Q: How can a binder grip a surface that mixes oily side chains with acidic ones, when burying the first is favorable and stripping water from the second is costly? The target is a DUF6686 family protein from Fulvivirga, possibly one domain of it.

Target: MCNYSQHIILSESDNAQVSWCKGCQGYFVIFSSCALSFSDFELGHFRNILLNLSDGDFHYDFPGGRQVLIKDHGASPGICLTQKQADDLEQLIAEAQTVVEAFKIIYHYNTD

Starting minibinder: MEKRRIIFEISAEDNPEEVKAFMEFAELLKDVLQLLLKLQSGSEVELEMEIQRIPSSNGKSKYEVKFIISRPPRRRRRR

Modelled complex:
Amino acid sequence: MCNYSQHIILSESDNAQVSWCKGCQGYFVIFSSCALSFSDFELGHFRNILLNLSDGDFHYDFPGGRQVLIKDHGASPGICLTQKQADDLEQLIAEAQTVVEAFKIIYHYNTD
Amino acid sequence: MEKRRIIFEISAEDNPEEVKAFMEFAELLKDVLQLLLKLQSGSEVELEMEIQRIPSSNGKSKYEVKFIISRPPRRRRRR
């Protein structure tokens, strides 16, 4: 079970957040009422899925508008996103990865 | 302008040496973040740093470091 003091918020908007949990050694992506857990590889993969979406992928007519359904892992649940949500989420994850890169640079600098 | 926040906590002793080390770390992180964000976007990105002290009863303080990233809204990304 993760301890609150072990979480670092890497990127946060008004309605979404990406965090790192030291105890779990994983990322949480929180948006709307969903919380998704990712390894480093899975987070990058998810971002790549979001980056490669096109207008035609948003063809589901779900409550809240035209959406894409992402269920890449085969594990439930799937994720439904409008184009704006997908764009915002991709950028949020990219910024979180930038923060991680900054920490790695500082750590490497301090150990050399 | 779209705004993002980065928030983390650091515990430091309430003495001048540890506060100074913490401030130097925060400034270094700010500089590295600003460089990386500028390289990635290719456009001006404004980065603001706020530090708030959160008192503790054990003679230590937790510091909440928040970066506020301001950038132009993204245009539609697909055609």

A: Each candidate is compared with the baseline, the best design so far. All structures, gains, losses and ties here are computed, not measured.

Q: Binder Leu29 rests against target Ala102, Phe103 and Ile106, while binder Arg78 hydrogen-bonds to target Leu50's backbone. After Leu29Trp and Arg78Asn, does the binder attach better?

A: No, it is predicted to attach about as before. Trp29 keeps the same partners and Asn78 has no steady one, suggesting a roomy patch and a dispensable tail contact.

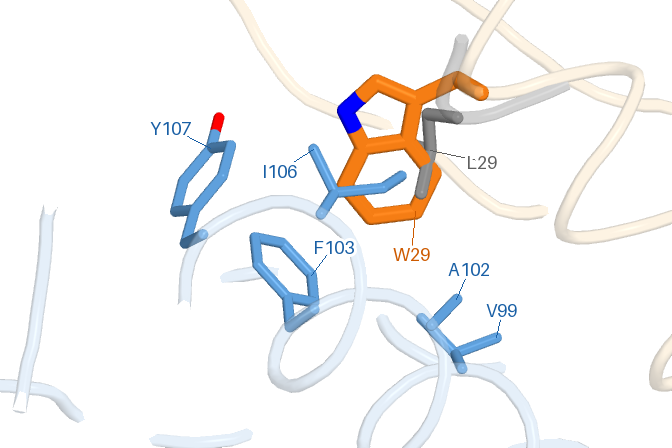
Leu29Trp beside target Ala102, Phe103 and Ile106, with the old side chain gray, the new orange and target residues blue. Only one of the repeated predictions is pictured each time, with dashes for its possible hydrogen bonds; a bond that most other predictions lack is treated as absent in the text.

Q: Binder Leu37 touches target Thr98, and binder Arg71 forms a salt bridge with target Glu95. Does binding get worse or better with Leu37Met and Arg71Ala?

A: Neither, the predictions suggest. Met37 only grazes Thr98 and Ala71 loses the bridge, perhaps tolerably because binder Arg4 also pairs with Glu95.

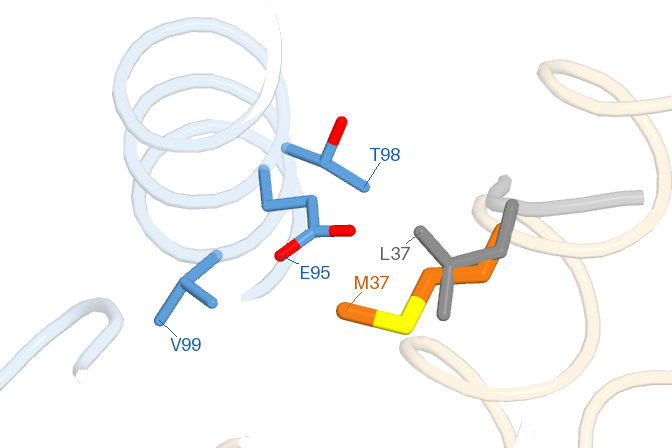
Leu37Met beside target Glu95, Thr98 and Val99.

Q: Binder Ile7 pairs backbones with target Ile9, while binder Arg77 merely brushes the target. With Ile7Arg and Arg77Pro, is binding tightened or loosened?

A: Seemingly neither, as modelled. Pro77 has no steady contact. Arg7 loses the backbone bond but gains a salt bridge to target Glu12, which may compensate.

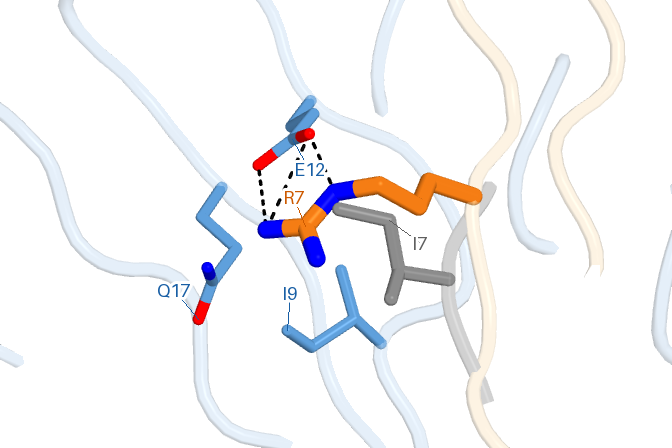
Ile7Arg beside target Ile9, Glu12 and Gln17.

Q: Binder Ile6 lies against target Leu10 and Val99, and binder Gln40 hydrogen-bonds to target Thr98. Do Ile6Tyr, Gln40Tyr and Arg77Met render the binder less effective?

A: No, it is predicted to be equally effective. Tyr6 adds target Ile9 to its partners, Tyr40 bonds to target Glu101 instead, and Met77 stays free. Comparable contacts apparently replace the old ones.

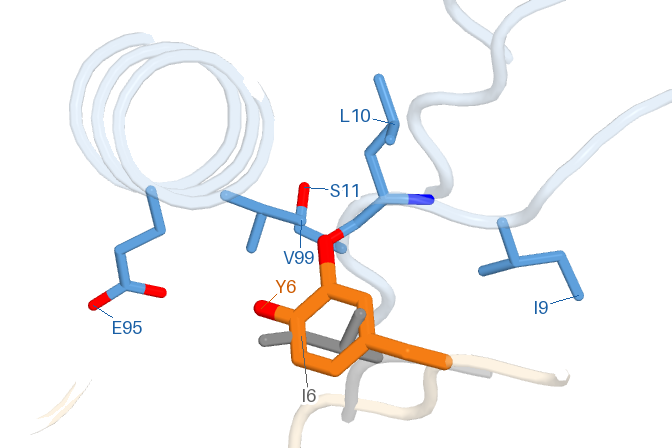
Ile6Tyr beside target Ile9, Leu10 and Val99.

Q: Binder Arg5 forms salt bridges with target Glu12 and Asp14, while binder Lys3 hardly reaches the target. Do Lys3Glu and Arg5His improve attachment?

A: No, computed attachment is about the same. Glu3 makes no steady contact. His5 loses both bridges but keeps a backbone hydrogen bond to Glu12, so positive charge here seems optional.

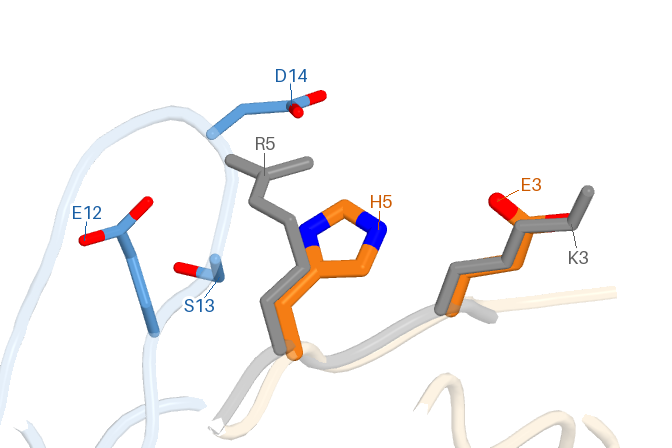
Arg5His and Lys3Glu beside target Glu12, Ser13 and Asp14.

Q: Binder Glu2 sits near the like-charged target Asp88, binder Ile7 against target Ile9, and binder Leu33 against target Thr98 and Val99. Is binding worse or better with Glu2Gln, Ile7Phe and Leu33Asn?

A: Far worse in the prediction, with no reliable placement of the binder to show contacts. Putting polar asparagine against oily Val99 is a plausible cause, but no edit is isolated.

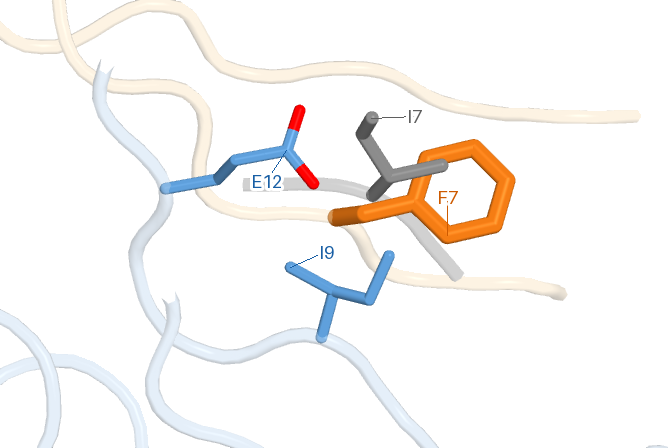
Ile7Phe, laid onto the earlier design's pose, beside target Ile9 and Glu12.

Q: Binder Ile6 meets target Leu10 and Val99, binder Phe25 meets target Phe103 and Ile106, and binder Arg76 hydrogen-bonds to target Gln83. Do Ile6Lys, Phe25Ile and Arg76Tyr tighten or loosen binding?

A: Neither, by the look of the models. Those contacts go, but Lys6 bridges to target Glu12 and binder Phe8 reaches Val99, possibly offsetting the losses.

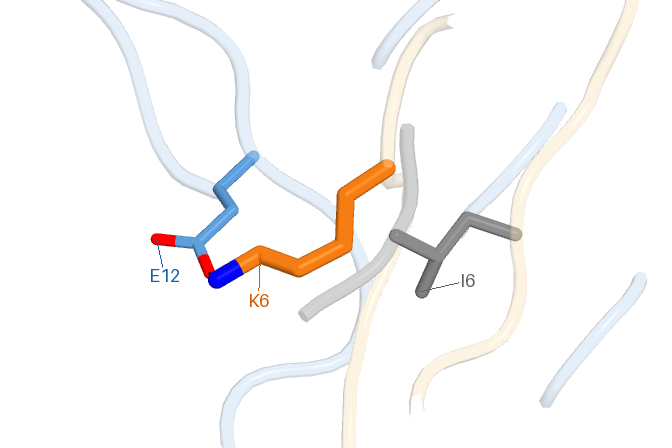
Ile6Lys beside target Glu12, with the old binder laid onto the new pose.

Q: Leu29Tyr and Gln40Ser change the binder residues facing target Phe103 and Thr98, respectively. Is the binder less effective?

A: Yes, predicted binding is weaker. Tyr29 keeps its packing and hydrogen-bonds to target Val99's backbone, while Ser40 scarcely reaches Thr98. Burying a hydroxyl or losing glutamine's reach could be responsible.

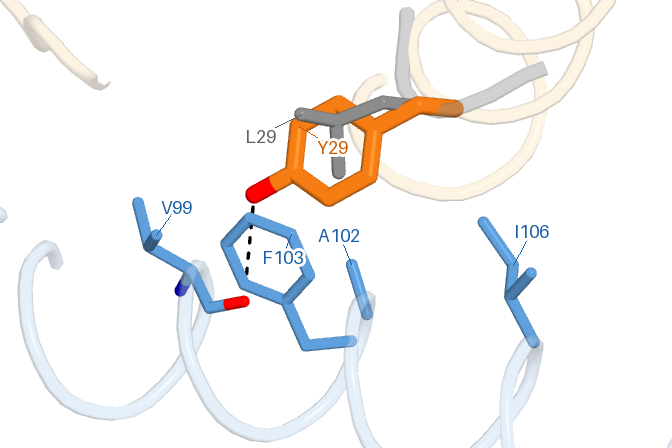
Leu29Tyr beside target Val99, Ala102, Phe103 and Ile106.

Q: Binder Leu36 nestles among target Thr98, Glu101, Ala102 and Ile105, on the helix that binder Phe25 and Leu33 also touch. After Phe25Tyr, Leu33Thr and Leu36Ile, does the binder attach better?

A: No, it is expected to attach less well. Ile36 keeps only Thr98, Thr33 skims the surface, and Tyr25 loses target Phe103. Threonine and isoleucine branch near the backbone and may fill this space poorly.

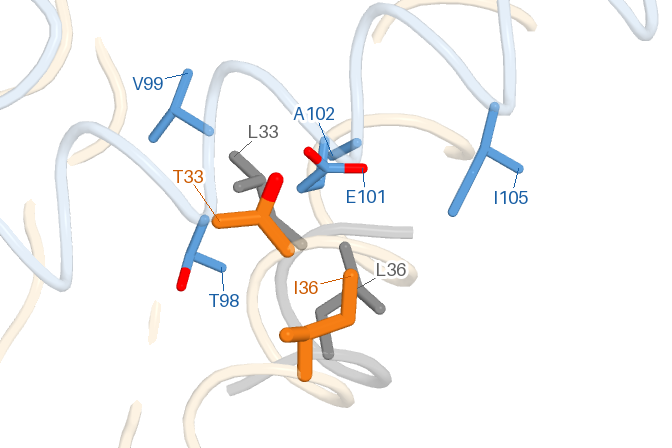
Leu36Ile and Leu33Thr beside target Thr98, Val99, Ala102 and Ile105.

Q: Binder Ile7 adjoins target Ile9, and binder Arg74 bridges to target Glu90. Does binding get worse or better with Ile7Trp and Arg74Thr?

A: Most likely neither, as computed. Trp7 keeps the backbone pairing and hydrogen-bonds to target Glu12, perhaps balancing the bridge that Thr74 gives up.

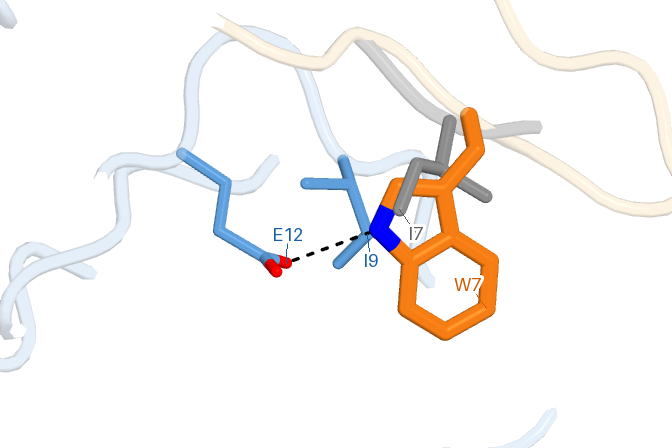
Ile7Trp beside target Ile9 and Glu12.

Q: Binder Arg5 pairs with target Glu12 and Asp14, whereas binder Ala12 has no steady partner. With Arg5Tyr and Ala12Ile, is binding tightened or loosened?

A: Tightened, according to the prediction, and both edits enter the baseline. Tyr5 lies against Glu12 and keeps their backbone bond, while binder Leu28 gains target Tyr109. Binder Ile12 stays off the target. Both new residues suit strands and may steady this one, though their contributions cannot be separated.

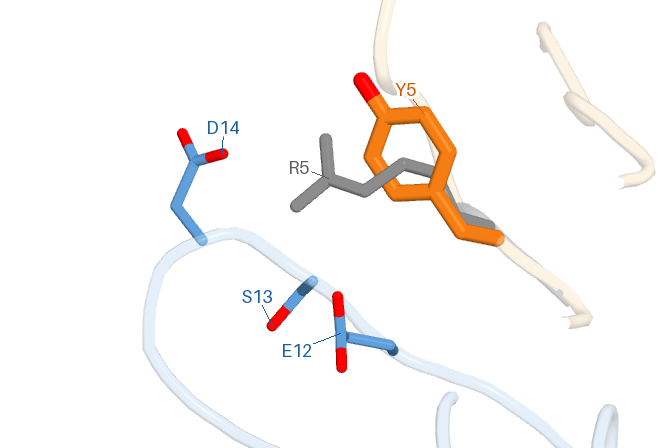
Arg5Tyr beside target Glu12, Ser13 and Asp14.

Q: Binder Ile7 still pairs with target Ile9, binder Ser11 has no lasting contact, and binder Arg79 brushes target Asp55. Do Ile7Arg, Ser11Asp and Arg79Asn make the binder less effective?

A: Yes, modelled binding falls. Arg7 keeps the pairing and bridges to target Glu12, while the others remain largely uninvolved, so the contacts don't explain it.

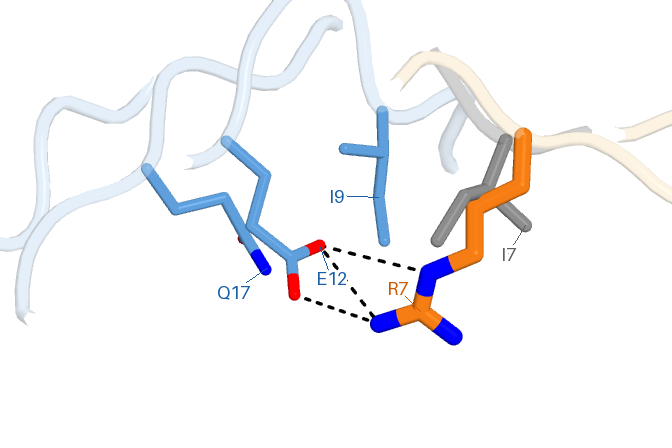
Ile7Arg beside target Ile9, Glu12 and Gln17.

Q: Binder Ile6 touches target Leu10 and Val99, and binder Leu36 sits between target Thr98 and Ile105. Is attachment better after Ile6Met and Leu36His?

A: No, it is predicted to be far worse, and no trustworthy arrangement emerges. Since position 6 tolerates tyrosine and lysine in other candidates, polar histidine in a largely oily niche is the likelier cause.

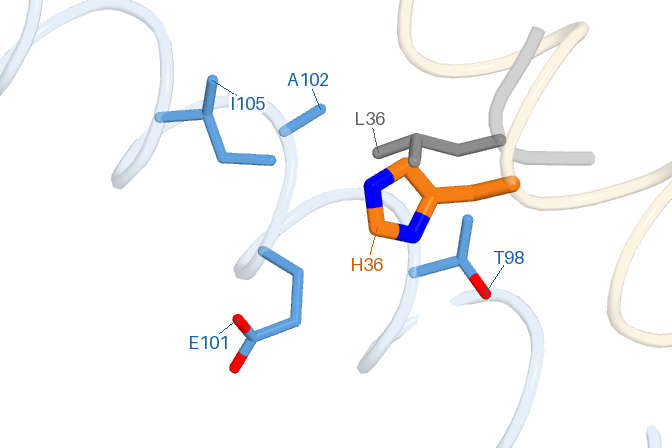
Leu36His beside target Thr98, Glu101, Ala102 and Ile105.

Q: Binder Leu28 touches target Ile106 and Tyr109, binder Leu36 fills that niche, and binder Arg71 bridges to target Glu95. Is binding worse or better with Leu28Arg, Leu36Met and Arg71Lys?

A: Far better, by prediction, and all three join the baseline. Met36 keeps leucine's partners, Lys71 keeps the bridge, and Arg28 only grazes Ile106. Flexible methionine may fit more comfortably, and arginine may suit an acidic target, but the contacts single out no cause.

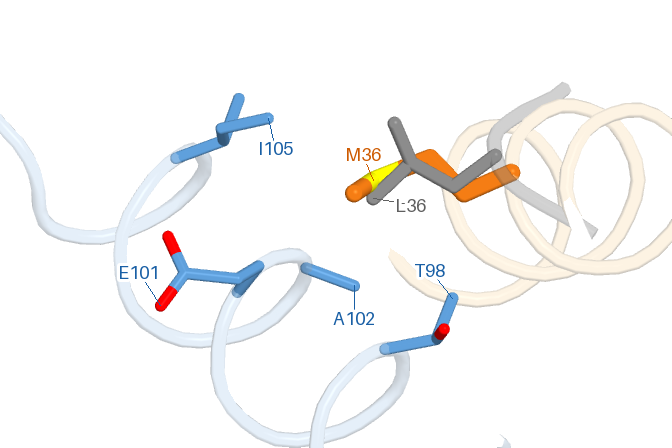
Leu36Met beside target Thr98, Glu101, Ala102 and Ile105.

Q: Binder Met36 now holds the niche, while binder Arg77 and Arg79 make little or no contact. With Met36Leu, Arg77Pro and Arg79Asn, is binding tightened or loosened?

A: Seemingly neither in the models, so the baseline stands. Leu36 retains target Glu101 and Ala102, Pro77 stays free, and Asn79 pairs backbones with target Asp55. Methionine alone therefore may not explain the previous gain.

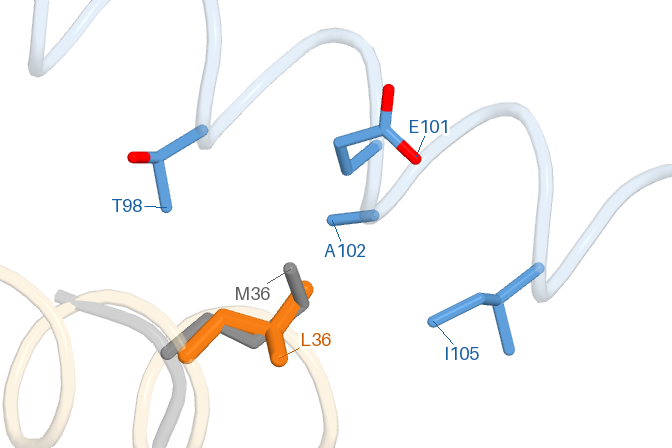
Met36Leu beside target Thr98, Glu101, Ala102 and Ile105.

Q: Ile7Arg, Met36Leu and Lys71Arg alter the binder's contacts with target Ile9, the niche and target Glu95. Do they render it less effective?

A: Yes, predicted binding is far weaker. Yet all three keep their partners, and Arg7 adds a bridge to target Glu12. The contacts leave this drop unexplained.

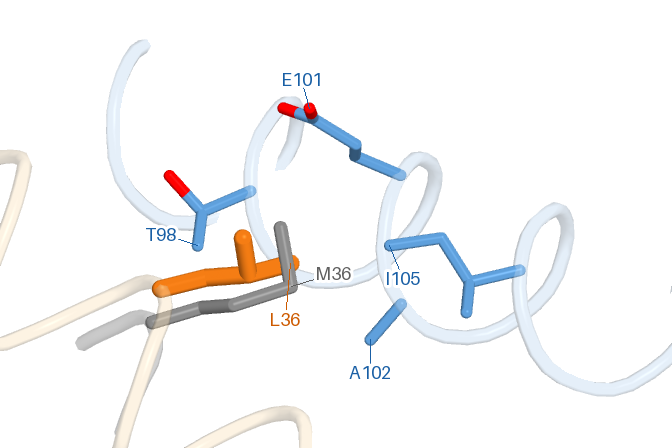
Met36Leu beside target Thr98, Glu101, Ala102 and Ile105.

Q: Which design comes out best?

A: The one carrying Arg5Tyr, Ala12Ile, Leu28Arg, Leu36Met and Arg71Lys, predicted to bind far better than the start: MEKRYIIFEISIEDNPEEVKAFMEFAERLKDVLQLMLKLQSGSEVELEMEIQRIPSSNGKSKYEVKFIISKPPRRRRRR

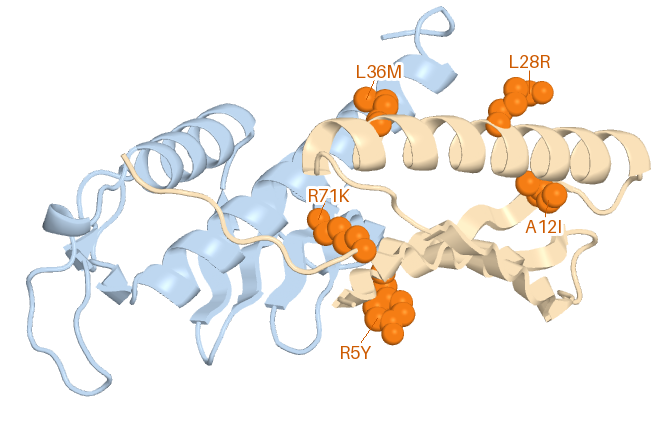
The final complex, target pale blue and binder pale orange, with side chains that differ from the start as orange spheres.

Q: What does this target want from a binder?

A: The predictions favor a strand whose positions 5 and 7 pair backbones with target Glu12 and Ile9, with tyrosine and isoleucine there in the best design. They also favor an oily helix face, binder Phe25, Leu29, Val32, Leu33 and Met36, along the target helix from Thr98 to Tyr107. Positive side chains at binder positions 4 and 71 meet target Glu95, though individual salt bridges and tail contacts often appear expendable.

They disfavor candidates with polar residues at binder position 33, histidine or isoleucine at 36, or Tyr29 together with Ser40. No candidate with Arg7 improves predicted binding, despite its added salt bridge. Because the edits come in groups, each preference remains an inference.